The target is a bacterial methylated-DNA--protein-cysteine methyltransferase, a protein that repairs DNA by moving an alkyl group from a damaged base onto one of its own cysteines. The site is a patch of helices and neighboring loops, and the binder is a nanobody (VHH).

Target sequence: MSQLCYDIFDSPIGILTIVADTDALCRVMLPSNDHTTKEHECWHYAPSTTLLKQARTQLLDYLHGELHTFSLPLRPQGTPFQCAVWKALAHISFGQTWSYAKLAAHIGRPSASRAVGAANARNPLPIVLPCHRVIGSNGALTGFNGGLHIKRSLLYLEGTKPTHTCKTIMTS

Starting nanobody: QLQLVESGGGLVQAGGSMRLSCAASGSSSTYFHGWHRQAPGKQRELVAAIFFARTYYDDSVKGRFTISRDNTKNTVYLQMNSLKVEDTAVYYCARYSMARGEYEYWGQGTQVTVSS

Predicted starting complex, target first:
């Protein structure tokens, strides 16, 4: 049984937690996530692990605008449909956005936009698998694990139009 | 404590140029800054922003204004050319908080008045 290791570190968007097994990154937990869950009791704190150091370095470089493409082995756990959605996210380049309909079409399920949106919202590796790059066809920000304020910041970082006047979306 | 201090405002004739400066004291850990303006009777609006190697400009100032940054001086600049009377406003420098998803840490503002 492979042991899960983790690290916790400060970043421009707040405290992040990353979790890996011996071979791959399994989770990225955003500041709004509960970092004191019972699941952490089985995780080993190992910030010096090569994979966790790589992940931490790449995440920090991305959040400082210095890295645009992640190079990390990933193991997101989910249904075959969820994993297909999450794998497709990697095709959305830095600074670009897709609609939920485009993502659905990309995985060969063009009528499944709502189900794709649900899978996108359950992404265990946000940022690294760029679920924040999927937006509504009218440009609306919906469904992001870390809260819409983080999604807006990630899009802003990537050069998407700053939206300081999106109070109606934020306040809900 | 982070403080932002604007300077360089004043009176200028239409068609003229002016450079605003925003000096940050304290931590320089964020690379996201914006210039906002508030004209009489209007809401404060984002005019230009700089985030690492990328910039944003409101359509009303595109091609006339240039935002830039000198990280060694912790200073952000707004070069304003071909100024128009409608550019008259109080200009504010602010730092964007990625954790909160909004502009914070506002300066005191500097008045820019463009006369015809």
């Amino acid at each position: 049984m492979s042991q899960l290791c983790y690290d916790i570190f400060d970043s421009p968007i707040g405290i992040l937690t990353i979790v890996a097994d011996t071979d791959a990154l399994c989770r990225v937990m955003l500041p709004s996530n509960d970092h004191t869950t019972k699941e952490h009791e089985c995780w080993h704190y190992a910030p010096s692990t090569t994979l966790l150091k790589q992940a931490r370095t790449q995440l920090l470089d991305y959040l400082h605008g210095e890295l645009h493409t992640f190079s990390l082995p990933l193991r997101p756990q989910g249904t075959p449909f969820q994993c297909a959605v999450w794998k497709a996210l990697a095709h959305i380049s830095f600074g670009q956005t897709w609609s939920y309909a485009k993502l659905a079409a990309h995985i060969g399920r063009p009528s499944a936009s709502r189900a794709v949106g649900a899978a996108n919202a359950r992404n265990p590796l946000p940022i690294v698998l760029p679920c924040h790059r999927v937006i509504g066809s009218n440009g609306a920000l919906t469904g992001f694990n870390g809260g819409l304020h983080i999604k807006r910041s990630l899009l802003y970082l990537e050069g998407t139009k700053p939206t300081h006047t999106c109070k109606t979306i934020m306040t809900s | 404590q982070l403080q932002l201090v604007e300077s360089g405002g004043g009176l200028v004739q239409a068609g003229g140029s002016m450079r605003l400066s925003c000096a940050a004291s304290g931590s320089s850990s964020t690379y996201f800054h914006g210039w906002h303006r508030q004209a009489p009777g209007k809401q404060r609006e984002l005019v230009a922003a700089i985030f690492f190697a990328r910039t944003y400009y409101d359509d009303s100032v595109k091609g006339r204004f240039t935002i830039s940054r000198d990280n060694t001086k912790n200073t952000v600049y707004l070069q304003m050319n071909s100024l128009k009377v409608e550019d008259t406003a109080v200009y504010y420098c602010a730092r964007y908080s990625m954790a909160r998803g909004e502009y914070e840490y506002w300066g005191q503002g500097t008045q820019v008045t463009v006369s015809s």

Residues are numbered sequentially along each chain, without an antibody numbering scheme. The site takes in the target's helix from His149 to Glu158, the stretch around His64, and a loop carrying Pro12 and Ile13. All structures and binding effects described here are computed rather than measured in a laboratory. Each candidate is made from, and compared with, the best design so far, called the parent.

## Candidate 1

Phe51Leu + Tyr96Ala + Tyr103Glu replaces three binder rings that lie against the target's Tyr156. Tyr96 also hydrogen-bonds to target Ser153, and Tyr103 to Tyr156 itself. Swap in these edits and the nanobody is predicted to end up a far weaker binder, so the parent stays. No reliable pose emerges. Losing so much aromatic surface and hydrogen bonding is the likely cause, although no single edit can be blamed.

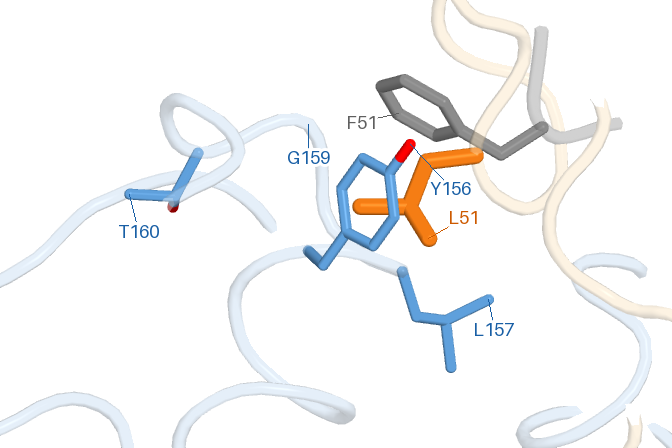
Phe51Leu is laid onto the parent's pose, with the old side chain gray, the new one orange, and target residues including Tyr156 and Leu157 blue. Throughout, dashed lines are the polar contacts of just the one model drawn; some don't hold up in repeat predictions, and the text doesn't count them.

## Candidate 2

Arg54Asp changes a CDR2 residue that hydrogen-bonds to the backbone of target Glu158. Against the parent, it is predicted to be far weaker and is set aside. The binder cannot be placed with confidence, probably because aspartate lacks both arginine's reach and its ability to donate a hydrogen bond to a backbone carbonyl.

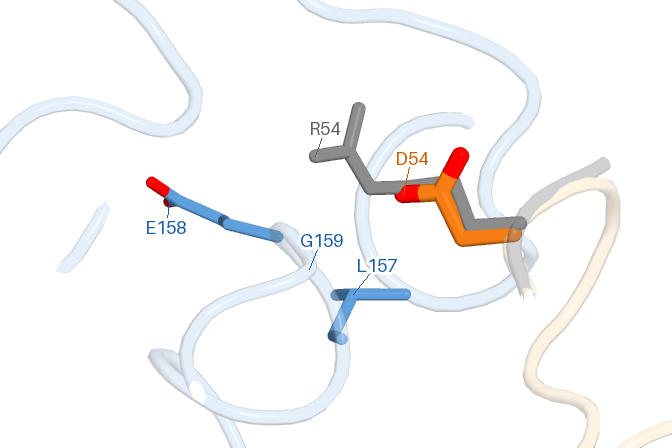
Arg54Asp is overlaid on the parent's pose beside target Leu157, Glu158 and Gly159.

## Candidate 3

Gly101Lys adds a long, positive side chain in CDR3, where the glycine backbone hydrogen-bonds to target Arg152. With this edit, affinity is expected to decrease sharply, and glycine is retained. The prediction settles on no clear binding arrangement. The loop may need glycine's flexibility here, or may have no room for a large side chain.

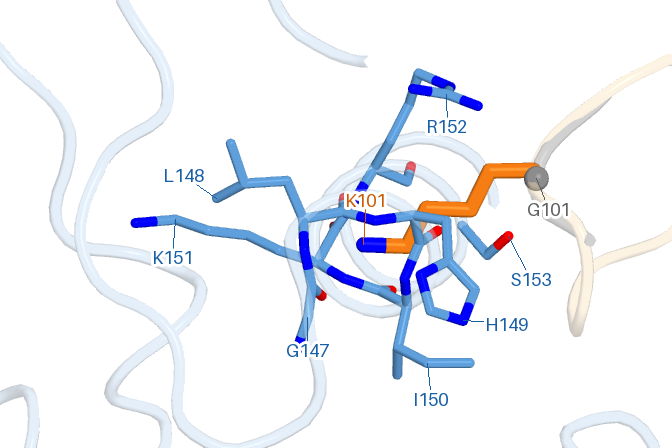
Gly101Lys is superimposed on the parent's pose near target His149, Arg152 and Ser153.

## Candidate 4

Phe52Gly removes a CDR2 ring that rests against target His64, Gly65 and Leu157. Swap in glycine and the modelled binder ends up stronger, becoming the new parent. Gly52 only grazes His64 and Gly65, and the binder shifts on the target. The ring may have obstructed a better fit, or glycine may let the loop take a more suitable shape.

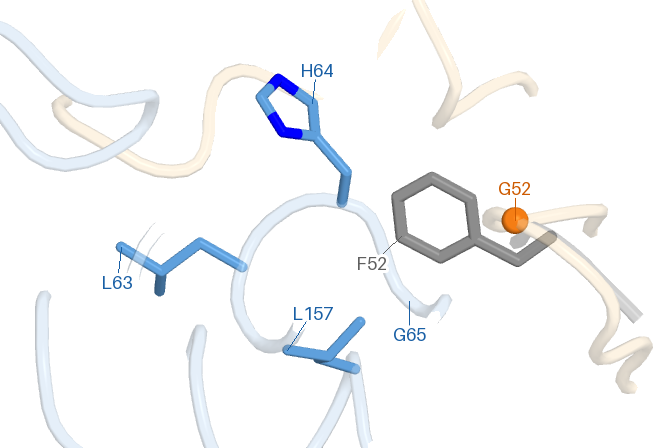
Phe52Gly is shown with target Leu63, His64, Gly65 and Leu157.

## Candidate 5

Arg54Phe + Tyr103Arg alters CDR2 and CDR3. In the parent, Arg54 touches target Phe94 and bonds to the Glu158 backbone, while Tyr103 lies against target Tyr156 and hydrogen-bonds to it. Compared with the parent, the pair is computed to bind far more weakly and is dropped. No dependable pose results. Phenylalanine cannot make arginine's hydrogen bond, and arginine may replace the tyrosine ring poorly, but their effects cannot be separated.

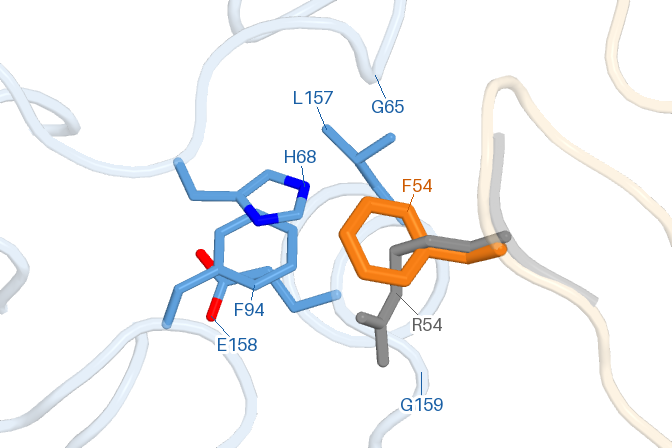
Arg54Phe is laid onto the parent's pose among target Phe94, Leu157 and Glu158.

## Candidate 6

Tyr96Gln replaces the CDR3 tyrosine that bonds to target Ser153 and leans on both Ser153 and Tyr156. With this edit, predicted affinity falls steeply, so the parent stands. The binder's placement becomes uncertain. Glutamine can form hydrogen bonds, but it is shorter and more flexible, and probably cannot hold a polar group where tyrosine's ring does.

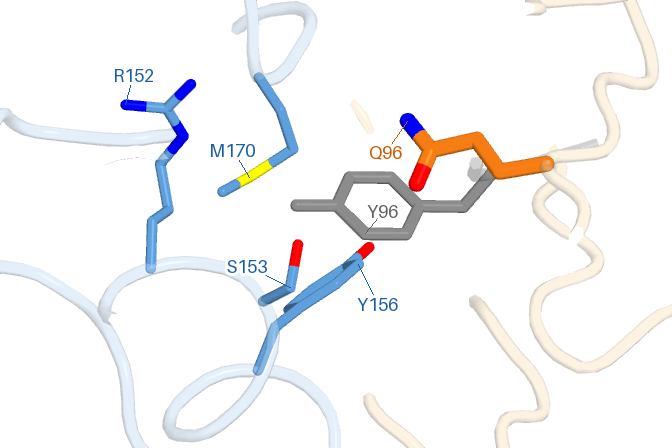
Tyr96Gln is overlaid on the parent's pose with target Arg152, Ser153 and Tyr156.

## Candidate 7

Gly101Glu puts a negative side chain on the residue whose backbone bonds to the target's positive Arg152. Swap in glutamate and the binder is predicted to end up much weaker, so the edit is discarded. There is no trustworthy pose to inspect. Since opposite charges both fare badly here, space or backbone shape probably matters more than charge.

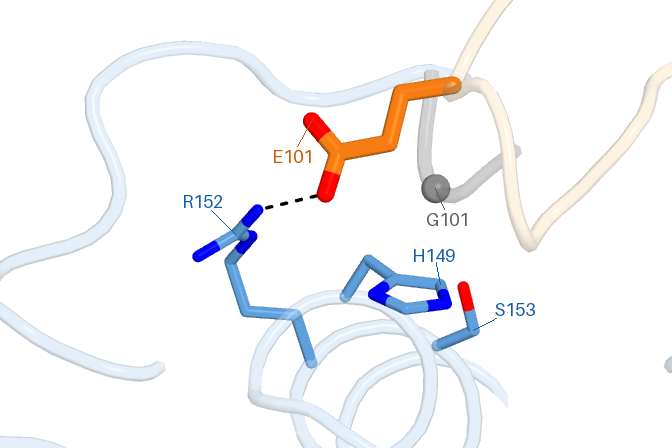
Gly101Glu is shown near target His149, Arg152 and Ser153.

## Candidate 8

Tyr31Glu + Phe51Leu + Glu104Asp makes one edit in each CDR. Tyr31 touches target His64 and hydrogen-bonds to Glu66, Phe51 now rests on target Leu157, and Glu104 makes no lasting contact. Against the parent, this combination is predicted to be stronger, and all three edits are carried forward.

The binder shifts again. Leu51 meets target His64 as well as Leu157, while neither Glu31 nor Asp104 steadily engages the target. Leucine may fit this nonpolar spot better than a rigid ring, but the gain can be credited only to the set.

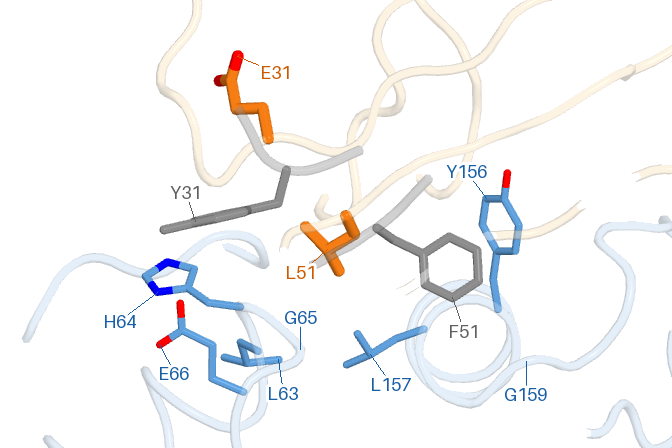
Phe51Leu and Tyr31Glu appear with target His64, Glu66, Tyr156 and Leu157.

## Candidate 9

Ala49Phe + Ala99Ile enlarges two small side chains. Ala49, in CDR2, just brushes target Tyr156. Ala99, in CDR3, touches target Ile13 and bonds through its backbone to Pro12 and His149. With these edits, affinity is expected to increase, and the candidate becomes the parent.

Phe49 lies against target Tyr156 and Leu157, and Ile99 keeps the Ile13 contact without alanine's backbone bonds. Elsewhere, the backbones of binder Ala53 and Arg54 gain bonds to target Glu66 and Gly65, while binder Met98 leaves Leu157. Added nonpolar contact could explain the gain, though this comparison does not say which edit supplies it.

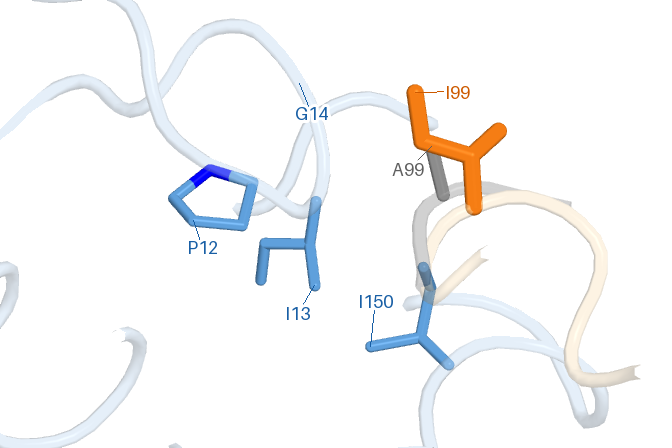
Ala99Ile is shown beside target Pro12, Ile13, Gly14 and Ile150.

## Candidate 10

Phe32Glu replaces a CDR1 ring that sits against target Tyr156 and Leu157. Swap in glutamate and the computed binder ends up far weaker, so Phe32 stays. Glu32 finds no stable partner on the target, and binder Leu51 loses touch with target His64 and Gly65. A charged group probably suits this nonpolar surface poorly, and new backbone bonds from binder Ala53 and Arg100 do not appear to compensate.

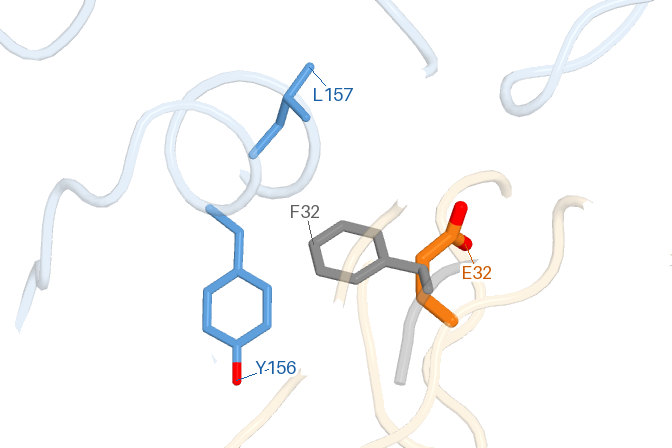
Phe32Glu is drawn with target Tyr156 and Leu157.

## Candidate 11

Phe49Ala removes the CDR2 ring lying against target Tyr156 and Leu157, restoring the earlier alanine. Compared with the parent, it is predicted to bind more strongly and takes its place.

Ala49 makes only glancing contact with Tyr156, but its neighbors rearrange. Binder Leu51 trades target His64 for Tyr156, Phe32 moves from Tyr156 and Leu157 to target Pro12, and Ala53 forms a backbone bond with His64. The smaller residue may leave room for this arrangement. The design now differs from candidate 8 only by Ala99Ile, which therefore accounts for the predicted gain over that design, plausibly through better nonpolar contact with Ile13.

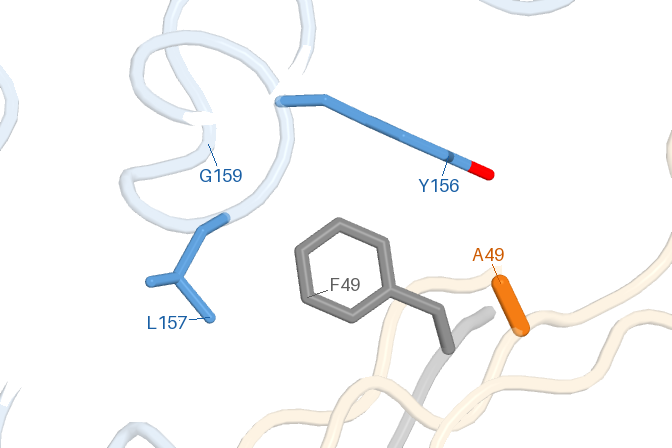
Phe49Ala is shown near target Tyr156, Leu157 and Gly159.

## Candidate 12

Tyr96Phe removes only the hydroxyl from the residue that bonds to target Ser153 and rests against Ser153 and Tyr156. With this edit, modelled affinity decreases greatly, and tyrosine is kept. Phe96 preserves the ring contacts but loses the hydrogen bond, while the backbone of binder Arg100 switches from target His149 to Arg152. Together with the glutamine result, this suggests that the position needs both the hydroxyl and the ring that places it.

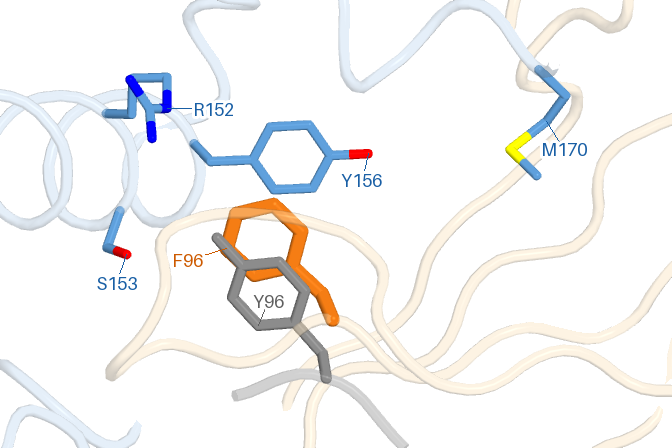
Tyr96Phe appears with target Arg152, Ser153 and Tyr156.

## Candidate 13

Phe32Val puts a smaller nonpolar residue in place of the ring now touching target Pro12. Swap in valine and the binder is expected to end up much weaker, leaving the parent unchanged. Val32 scarcely reaches target Tyr156. Although some contacts form elsewhere, binder Leu51 loses Tyr156 and Ala53 loses its backbone bond to His64. Nonpolar character alone seems insufficient, and the ring's size may help hold the neighboring CDR2 in position.

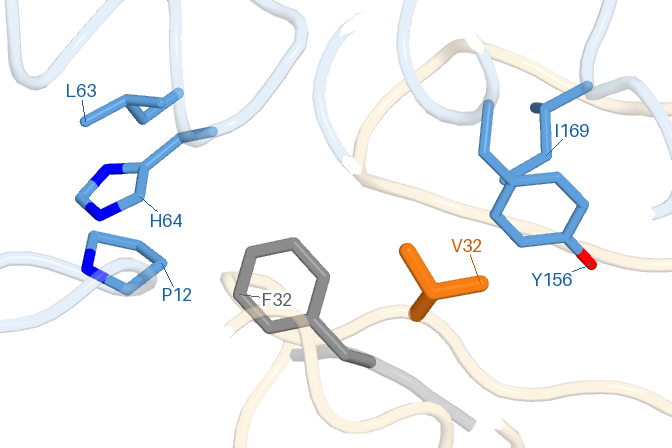
Phe32Val is drawn among target Pro12, His64 and Tyr156.

## Candidate 14

Tyr56Ser shortens a CDR2 residue that lies against target Gly159 and hydrogen-bonds to the backbone of Leu157 and Gly159. Against the parent, it is predicted to be far weaker and is not retained. Ser56 makes no persistent contact, and the binder shifts, undoing the contacts that Phe32, Leu51 and Ala53 gain in candidate 11. Serine keeps a hydroxyl but is probably too short to bring it to the end of the target helix.

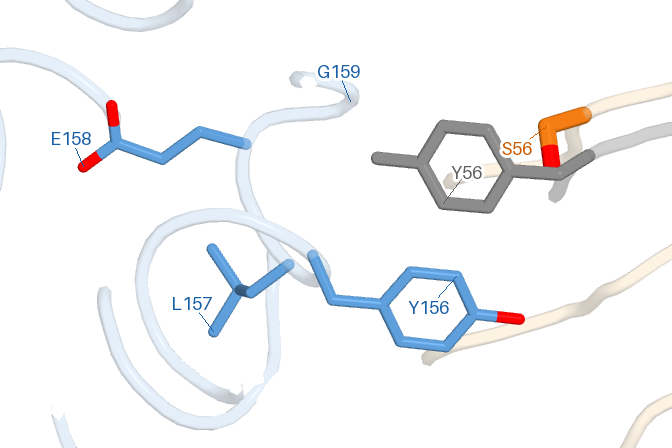
Tyr56Ser is shown alongside the target segment from Tyr156 to Gly159.

## Candidate 15

Arg54Gln + Ser97Leu + Met98Asn edits CDR2 and CDR3 together. Arg54 touches target Gly65 and Phe94 and bonds to the backbone of Leu157 and Glu158. Ser97 skims target Ser153, while Met98 nestles against Pro12, Ile13 and Ser153 and bonds to that serine through its backbone. With these edits, predicted affinity drops sharply, and the parent remains.

No convincing pose is found. Glutamine lacks arginine's charge and length, and asparagine lacks methionine's nonpolar reach. Either could matter, as could the added bulk of Leu97.

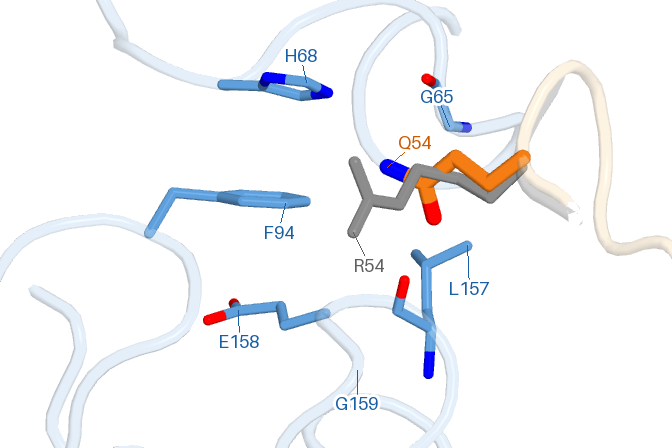
Arg54Gln is laid onto the parent's pose with target Gly65, Phe94, Leu157 and Glu158.

## What the predictions favor

Candidate 11 is the best of the series and is predicted to bind far more strongly than the starting design, with a confidently modelled interface. It carries Tyr31Glu + Phe51Leu + Phe52Gly + Ala99Ile + Glu104Asp.

Final nanobody: QLQLVESGGGLVQAGGSMRLSCAASGSSSTEFHGWHRQAPGKQRELVAAILGARTYYDDSVKGRFTISRDNTKNTVYLQMNSLKVEDTAVYYCARYSMIRGEYDYWGQGTQVTVSS

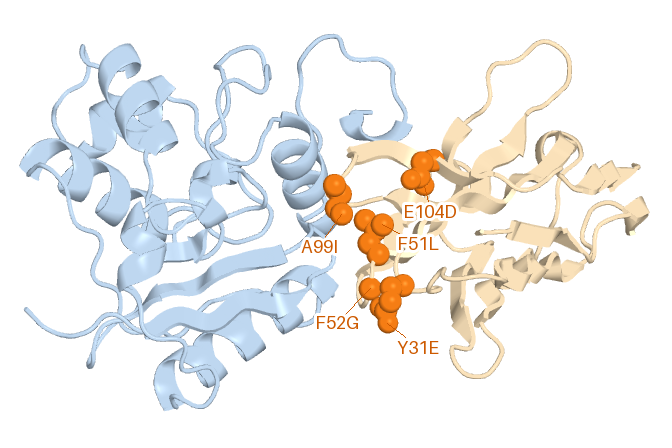
The whole final complex shows the target in pale blue and the binder in pale orange, with side chains that differ from the start as orange spheres.

The predictions favor a binder that meets the target helix with long side chains able to form hydrogen bonds. Binder Tyr96 offers its ring and hydroxyl to target Ser153, while Arg54 and Tyr56 reach the target backbone from Leu157 to Gly159. Binder Tyr103 engages Tyr156, and Met98 covers Pro12 and Ile13, although neither is tested alone.

Around these, the favored residues are a large nonpolar ring at binder position 32, isoleucine at 99 against target Ile13, and small residues at 49, 52 and 101. Leucine at 51 fits against target Tyr156 and Leu157, though its own contribution is not isolated. The edits to avoid are those that shorten the side chains at 54, 56 and 96 or remove their hydrogen-bonding groups, shrink or charge position 32, or put a long side chain at 101. Rings at 49 and 52 are also disfavored: they touch more of the target, yet the binder is predicted to do better without them.